Target, an ArnR1-like winged helix-turn-helix domain-containing protein from Nitrososphaera viennensis: MFHSSDAMSSPETRIGYLARVMKVLIENDGITVTNLAMLSRTNHKRCNVLLARLEQRGFVKIRTKGKRRYVILTERGTTFARRVVEVSQLQFWLCA

Starting binder, a nanobody numbered sequentially along its chain: QVQLVESGGGLVQAGGTLKLSCAASGSISGLYRMAWYRQAPGKQRELVASIFNSRATIYADSVKGRFTISKDNAENTLYLRMNSLKPEDTAVYYCKAITDPGDLFYLYWGQGTQVTVSS

Co-folded model of the target and the binder:
Amino acid sequence: MFHSSDAMSSPETRIGYLARVMKVLIENDGITVTNLAMLSRTNHKRCNVLLARLEQRGFVKIRTKGKRRYVILTERGTTFARRVVEVSQLQFWLCA
Amino acid sequence: QVQLVESGGGLVQAGGTLKLSCAASGSISGLYRMAWYRQAPGKQRELVASIFNSRATIYADSVKGRFTISKDNAENTLYLRMNSLKPEDTAVYYCKAITDPGDLFYLYWGQGTQVTVSS
Repeated sequence: MFHSSDAMSSPETRIGYLARVMKVLIENDGITVTNLAMLSRTNHKRCNVLLARLEQRGFVKIRTKGKRRYVILTERGTTFARRVVEVSQLQFWLCA
Repeated sequence: QVQLVESGGGLVQAGGTLKLSCAASGSISGLYRMAWYRQAPGKQRELVASIFNSRATIYADSVKGRFTISKDNAENTLYLRMNSLKPEDTAVYYCKAITDPGDLFYLYWGQGTQVTVSS
């Protein structure tokens, strides 16, 4: 379950949030967790919950270098991410 | 360390074709993914295309069907064939590489090559 945090008061669906994060990862492979959260317009707590799930499923790798944590899409994760973005785009067109 | 050197940029008329190259050298063990990004004046750097060592590819929607990414693994050279070029494709094109040999994660960027498409 996605955290619908007070800072993120949005009627966005769970697939919409996931698609925002996936799009940023596709476009910025190797991004820091901080920048991922910022560009995805989410917070660290919500972002880390999602990342843990993605890592468990083999969709991302998390790498620590110094004080920074980096997110790398796996090939499986990239395929998944593209499909999530595509589904989110289709949902938008159907509901527009 | 990995060095990335781009070449093949230049001035071309709309509708034209260019082929960019990016030669990777140095400690290329664990090379995992390579990609082309571009940055137009006043805009953020954006993904153009990406390729895994398995040859699975990703394209930005704006270039799909017009651009082809490929890699010569024997030469460790990444290519971008750009067809049907538009003025909107004008940008500095950057090569990116990610290495991930176990615990040794690194990101590398080339210096870029200018592509200018005249209208």

The site spans helix, loop and strand. The target's helices contribute Ile26, Glu27, Glu75, Thr78 and Arg82, which meet the nanobody's CDR2 and framework. The target's loop residue Asp29 forms a salt bridge with Arg33 of CDR1. Its strands present Gly30, Tyr70, Ile72 and the basic Lys61, Arg63 and Lys65 to CDR3, while Tyr32 of CDR1 reaches Ile72 and Leu73. All structures and changes in binding described here are computed, not measured.

The model suggests that the first mutation, P101T in CDR3, raises affinity. Neither proline nor threonine holds a contact with the target, so the effect is presumably indirect, perhaps through a less constrained loop backbone. The binder's Tyr32 and Asp100 gain packing against the target's Lys61 and Arg63, respectively, while framework Leu47 slips off Glu27. This becomes the best design so far.

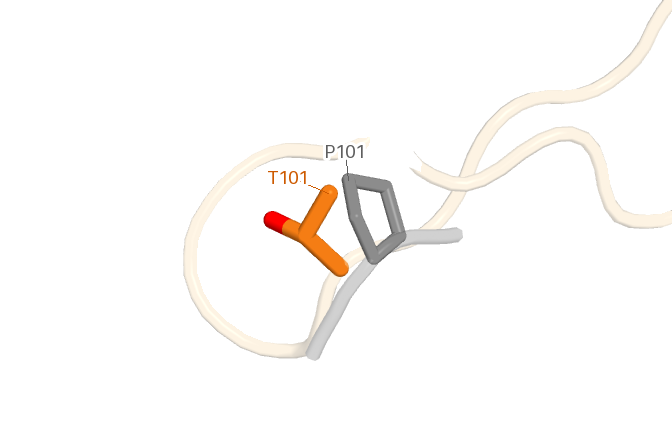
P101T, with no target residue near enough to draw; close-ups show the old side chain in gray, the new one in orange and target residues in blue. Here and below, any dashes link polar atoms that lie close in one sampled model; the text goes by what most predictions agree on, which may be fewer bonds.

For F105W, the prediction is a setback. The binder's Phe105 lies against the target's Arg63, Tyr70 and Ile72, and its backbone hydrogen-bonds to Lys65. Tryptophan keeps that packing and even reaches Lys65, but loses the hydrogen bond, and the binder's Leu107 leaves Gly30. The larger ring probably displaces the loop, so phenylalanine stays.

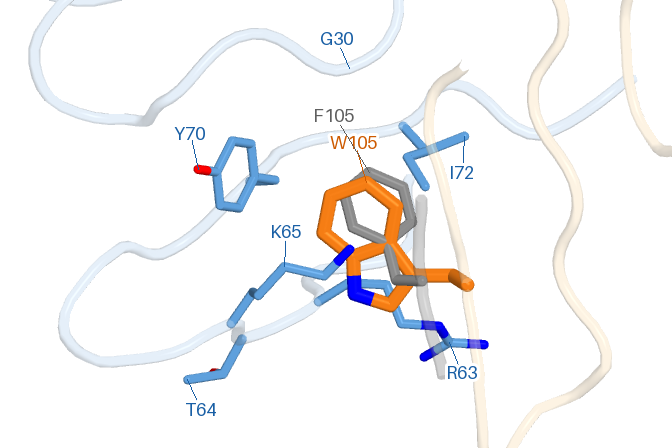
F105W beside the target's Arg63, Lys65, Tyr70 and Ile72.

Taken together, Y32G, R33E and I98F may well bind far less tightly than the best design so far, and the model cannot place this variant reliably. Glycine removes a ring that touches the target's Lys61 and Ile72 and hydrogen-bonds to the Leu73 backbone. Glutamate puts like charge opposite Asp29, and phenylalanine adds bulk where CDR3's Ile98 meets Asp29 and Ile72. Any of these could be responsible, and none is kept.

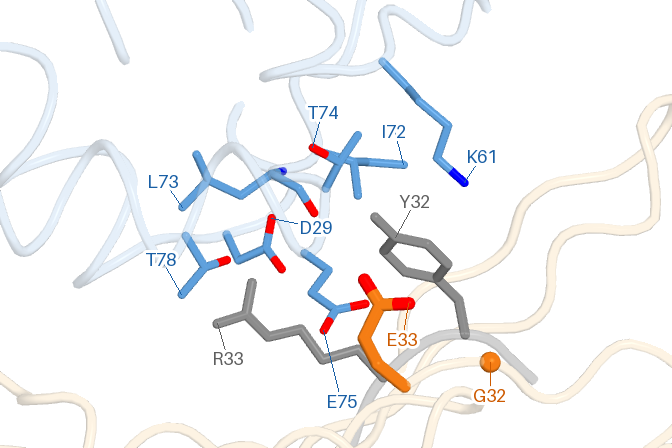
R33E and Y32G near the target's Asp29, Lys61, Ile72 and Leu73.

Following I98K, the binder is expected to bind much less tightly, again without a dependable docking. Lysine might seem a natural partner for the target's Asp29, but isoleucine also rests against Ile72. I infer that this spot suits a compact hydrophobic group better than a long, charged one.

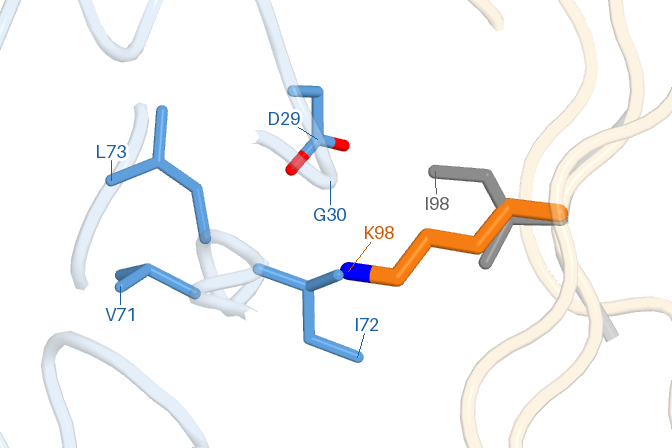
I98K, laid onto the earlier design's pose, near the target's Asp29, Gly30 and Ile72.

The model suggests that Y32W, I98W and F105Y together leave affinity far lower, with no trustworthy complex to inspect. All three enlarge side chains that already touch the target's Ile72. Crowding is plausible, though the individual effects cannot be separated, and the variant is dropped.

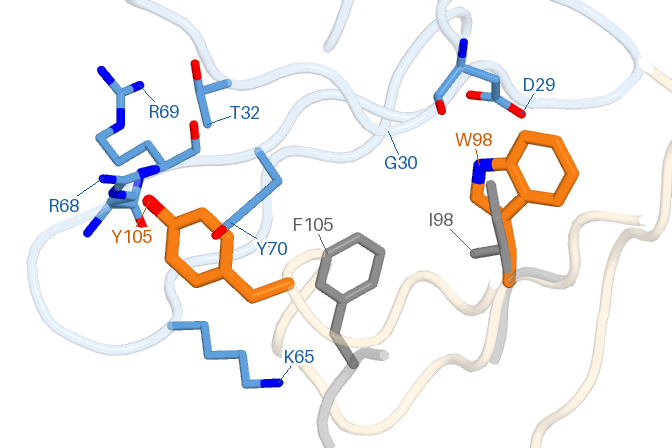
F105Y and I98W, laid onto the earlier design's pose, near the target's Asp29, Gly30, Lys65 and Tyr70.

G102E comes out as a neutral change in the prediction. The CDR3 glycine only grazes the target's Arg63, and glutamate finds no lasting partner. A nearby opposite charge evidently does not guarantee a salt bridge. Glycine is retained.

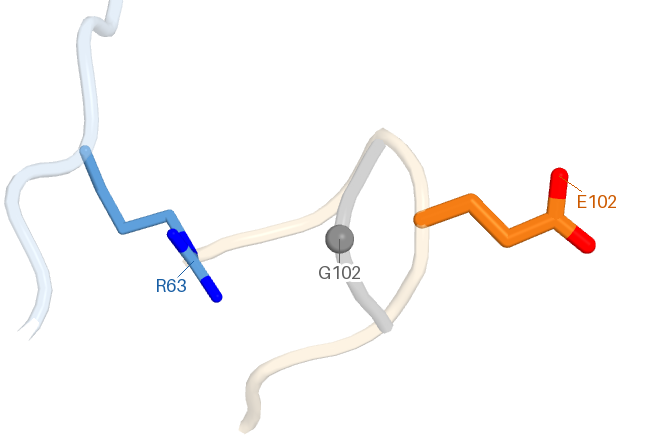
G102E near the target's Arg63.

As a set, Y32L, F105V and Y106E may well bind far less tightly than the best design so far. The contacts shift: Leu32 meets the target's Thr74 and Glu75 instead of Lys61 and Ile72, and cannot make the tyrosine's hydrogen bond. Val105 touches Lys61 and Ile72 but not Tyr70, and its backbone bonds to Arg63 instead of Lys65. Glu106 gives up the tyrosine's contact with Lys65. Losing three rings at once appears to reseat the binder, and the set is discarded.

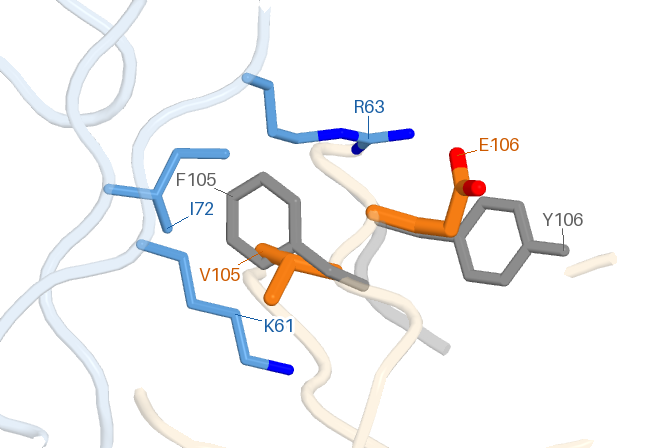
F105V and Y106E, with the old binder laid onto the new pose, near the target's Lys61, Arg63 and Ile72.

With F105P, predicted binding is much weaker and the binder's position becomes uncertain. Proline removes the ring that spans the target's Arg63, Tyr70 and Ile72. It also restricts the backbone and lacks an amide hydrogen, which could disrupt the bond to Lys65. As with tryptophan, disturbing that backbone interaction may be part of the cost.

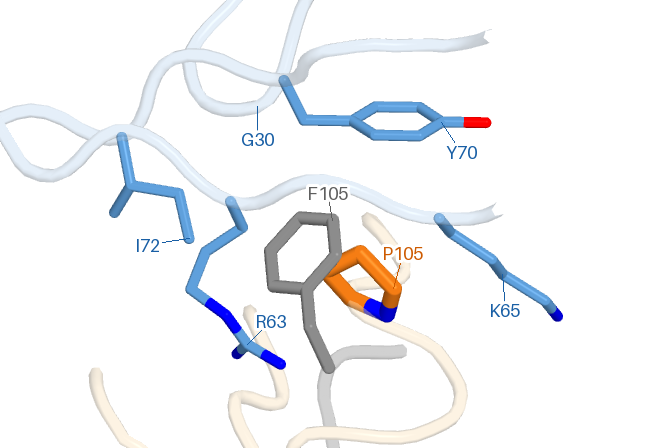
F105P beside the target's Arg63, Lys65, Tyr70 and Ile72.

The model suggests that D100A leaves affinity far lower, and it settles on no convincing arrangement. The binder's Asp100 forms salt bridges with the target's Lys61 and Arg63, which alanine cannot do. Since nothing else is mutated, this is good reason to think the carboxylate anchors CDR3 to the basic strand.

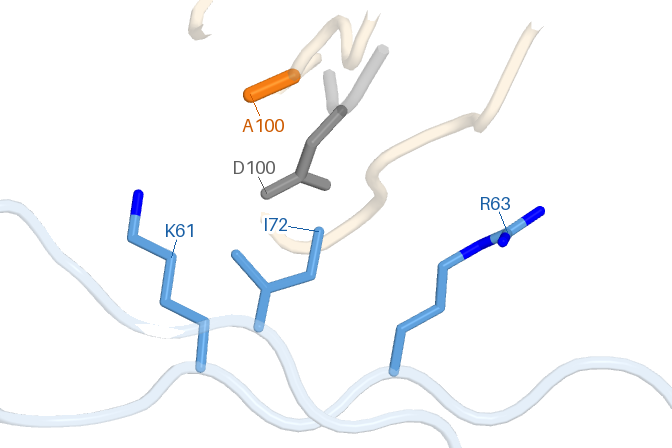
D100A facing the target's Lys61, Arg63 and Ile72.

For A56L in CDR2, the computed result is an improvement. Alanine touches only the target's Glu75, whereas leucine extends along the helix to Thr78, and the binder's Leu47 regains Glu27. The longer side chain probably covers nonpolar parts of the helix that a methyl group leaves exposed. Leu56 joins Thr101 in the best design so far.

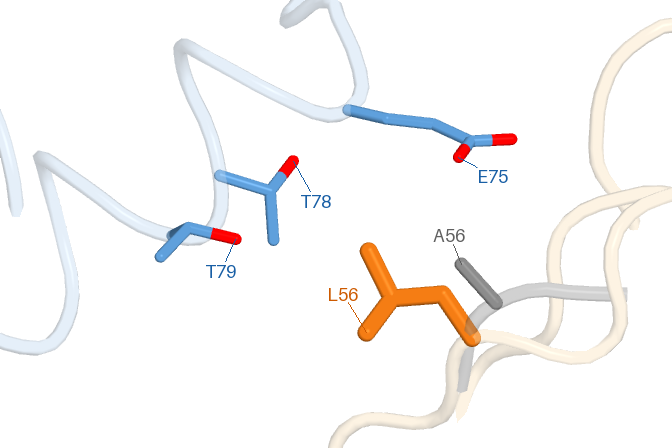
A56L against the target's Glu75, Thr78 and Thr79.

Taken alone, L107T may well bind far less tightly than the best design so far. The binder's Leu107 covers the target's Gly30, which the shorter, polar threonine does not hold. CDR3 rearranges, with Tyr106 leaving the target's Lys65, Leu104 arriving there and Gly102 bonding to Arg63. These new contacts apparently fail to compensate, and the mutation is dropped.

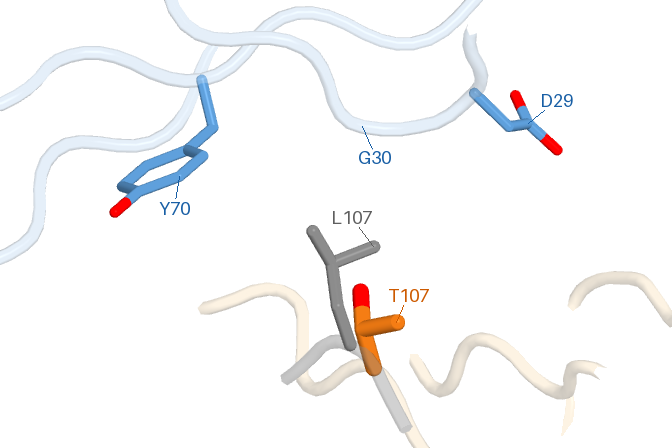
L107T near the target's Asp29, Gly30 and Tyr70.

Following S54G, Y106G and L107V together, the binder is predicted to bind more tightly. The mutated residues themselves do not explain this: Gly54 loses serine's hydrogen bond to the target's Glu75, Gly106 only brushes Lys65, and Val107 hardly reaches Gly30. Elsewhere, the binder's Arg55 gains a salt bridge to Glu75, Arg33 a hydrogen bond to Thr78, and Tyr32 trades packing against Lys61 for Leu73, though Phe52 leaves Thr78.

The glycines may let the loops settle differently, but no single mutation can take the credit. Valine is shaped much like threonine, so the earlier loss at 107 may reflect polarity more than length, although the backgrounds differ. All three mutations are carried forward.

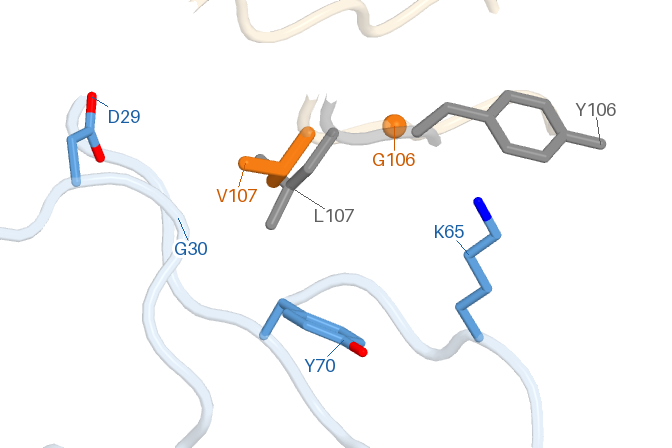
L107V and Y106G near the target's Asp29, Gly30, Lys65 and Tyr70.

The model suggests that Y32F leaves affinity about where it was. Phenylalanine stays against the target's Ile72 but loses both the packing and the hydrogen bond with Leu73, amid small gains and losses elsewhere. The hydroxyl therefore looks dispensable, though with nothing gained, tyrosine stays.

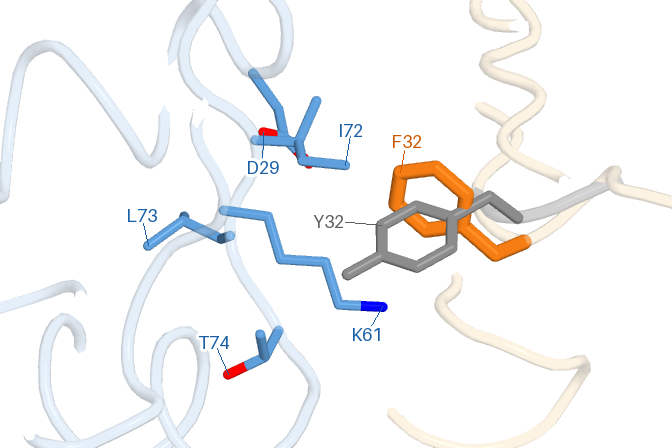
Y32F beside the target's Lys61, Ile72 and Leu73.

V107I is likewise a neutral change in the prediction. Isoleucine makes fuller contact than valine, resting against the target's Gly30 and Tyr70, yet brings no clear benefit. Either nonpolar residue seems adequate, and valine remains.

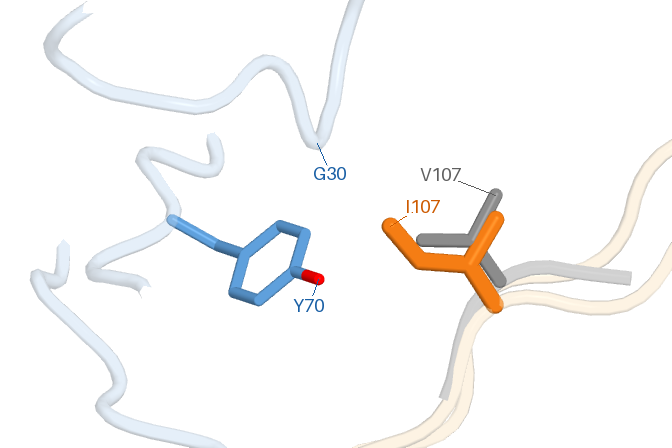
V107I beside the target's Gly30 and Tyr70.

In combination, R33I, I58V and D100E may well bind far less tightly than the best design so far. Ile33 loses arginine's salt bridge to the target's Asp29 and its hydrogen bond to Thr78. Val58 leaves Ile26 and Thr78 for Arg82. Glu100 keeps the salt bridges to Lys61 and Arg63 but loses contact with Ile72, as does the binder's Ile98. Removing the arginine is an obvious suspect, but it is never tested alone. None of these mutations is kept.

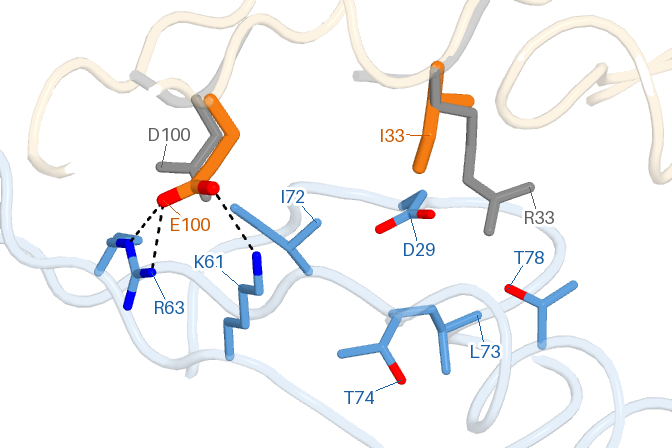
D100E and R33I near the target's Asp29, Lys61, Arg63, Ile72 and Thr78.

With Y32H, the binder is expected to bind about as tightly as the best design so far. Histidine keeps the contact with the target's Ile72 and the hydrogen bond to the Leu73 backbone, losing only the packing against Leu73. Together with phenylalanine, this suggests that a flat ring against Ile72 is enough. Tyrosine is retained.

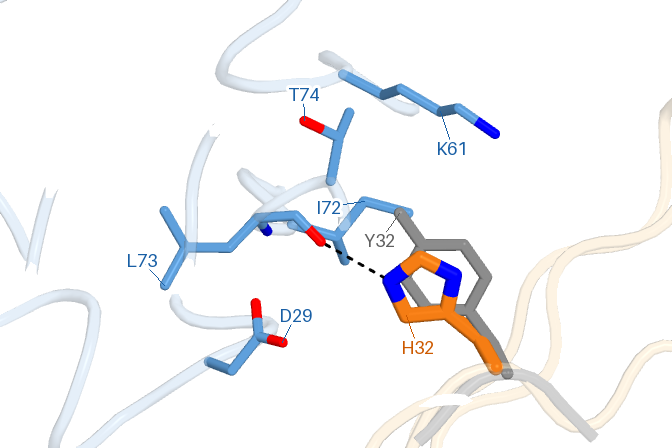
Y32H beside the target's Lys61, Ile72 and Leu73.

The best design overall carries S54G, A56L, P101T, Y106G and L107V. It is predicted to bind far better than the starting nanobody, and its interface is modelled with confidence.

Final sequence: QVQLVESGGGLVQAGGTLKLSCAASGSISGLYRMAWYRQAPGKQRELVASIFNGRLTIYADSVKGRFTISKDNAENTLYLRMNSLKPEDTAVYYCKAITDTGDLFGVYWGQGTQVTVSS

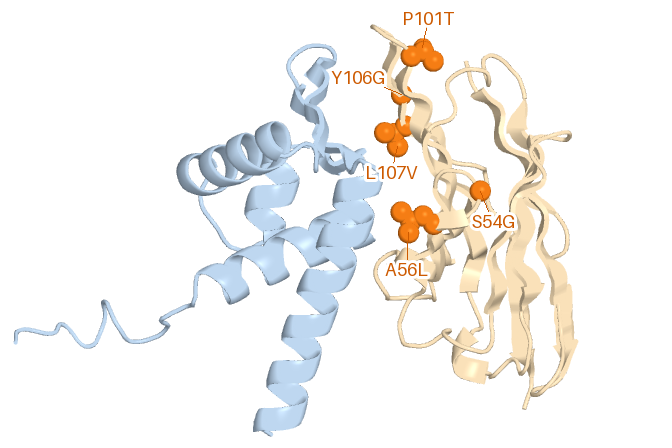
The final complex, with the target in pale blue, the binder in pale orange and the side chains that differ from the start as orange spheres.

Against this target's strands, the predictions favor an aspartate at binder position 100 facing Lys61 and Arg63, and phenylalanine at 105 with its backbone bonded to Lys65. Around the target's Ile72, they favor isoleucine at 98 and a modest ring at 32, whether tyrosine, phenylalanine or histidine. Along the helices, they favor leucine at 56 against Glu75 and Thr78. The best design also pairs its Arg33 with Asp29 and Arg55 with Glu75, and sets Ile58 against Ile26 and Thr78, though these are not tested individually.

In the supporting positions, the predictions favor threonine over proline at 101 and a nonpolar side chain at 107, and they accept glycines at 54 and 106 alongside Val107. They argue against removing the charge at 100, putting lysine at 98, using tryptophan or proline at 105, making 107 polar, or enlarging several side chains around the target's Ile72 at once.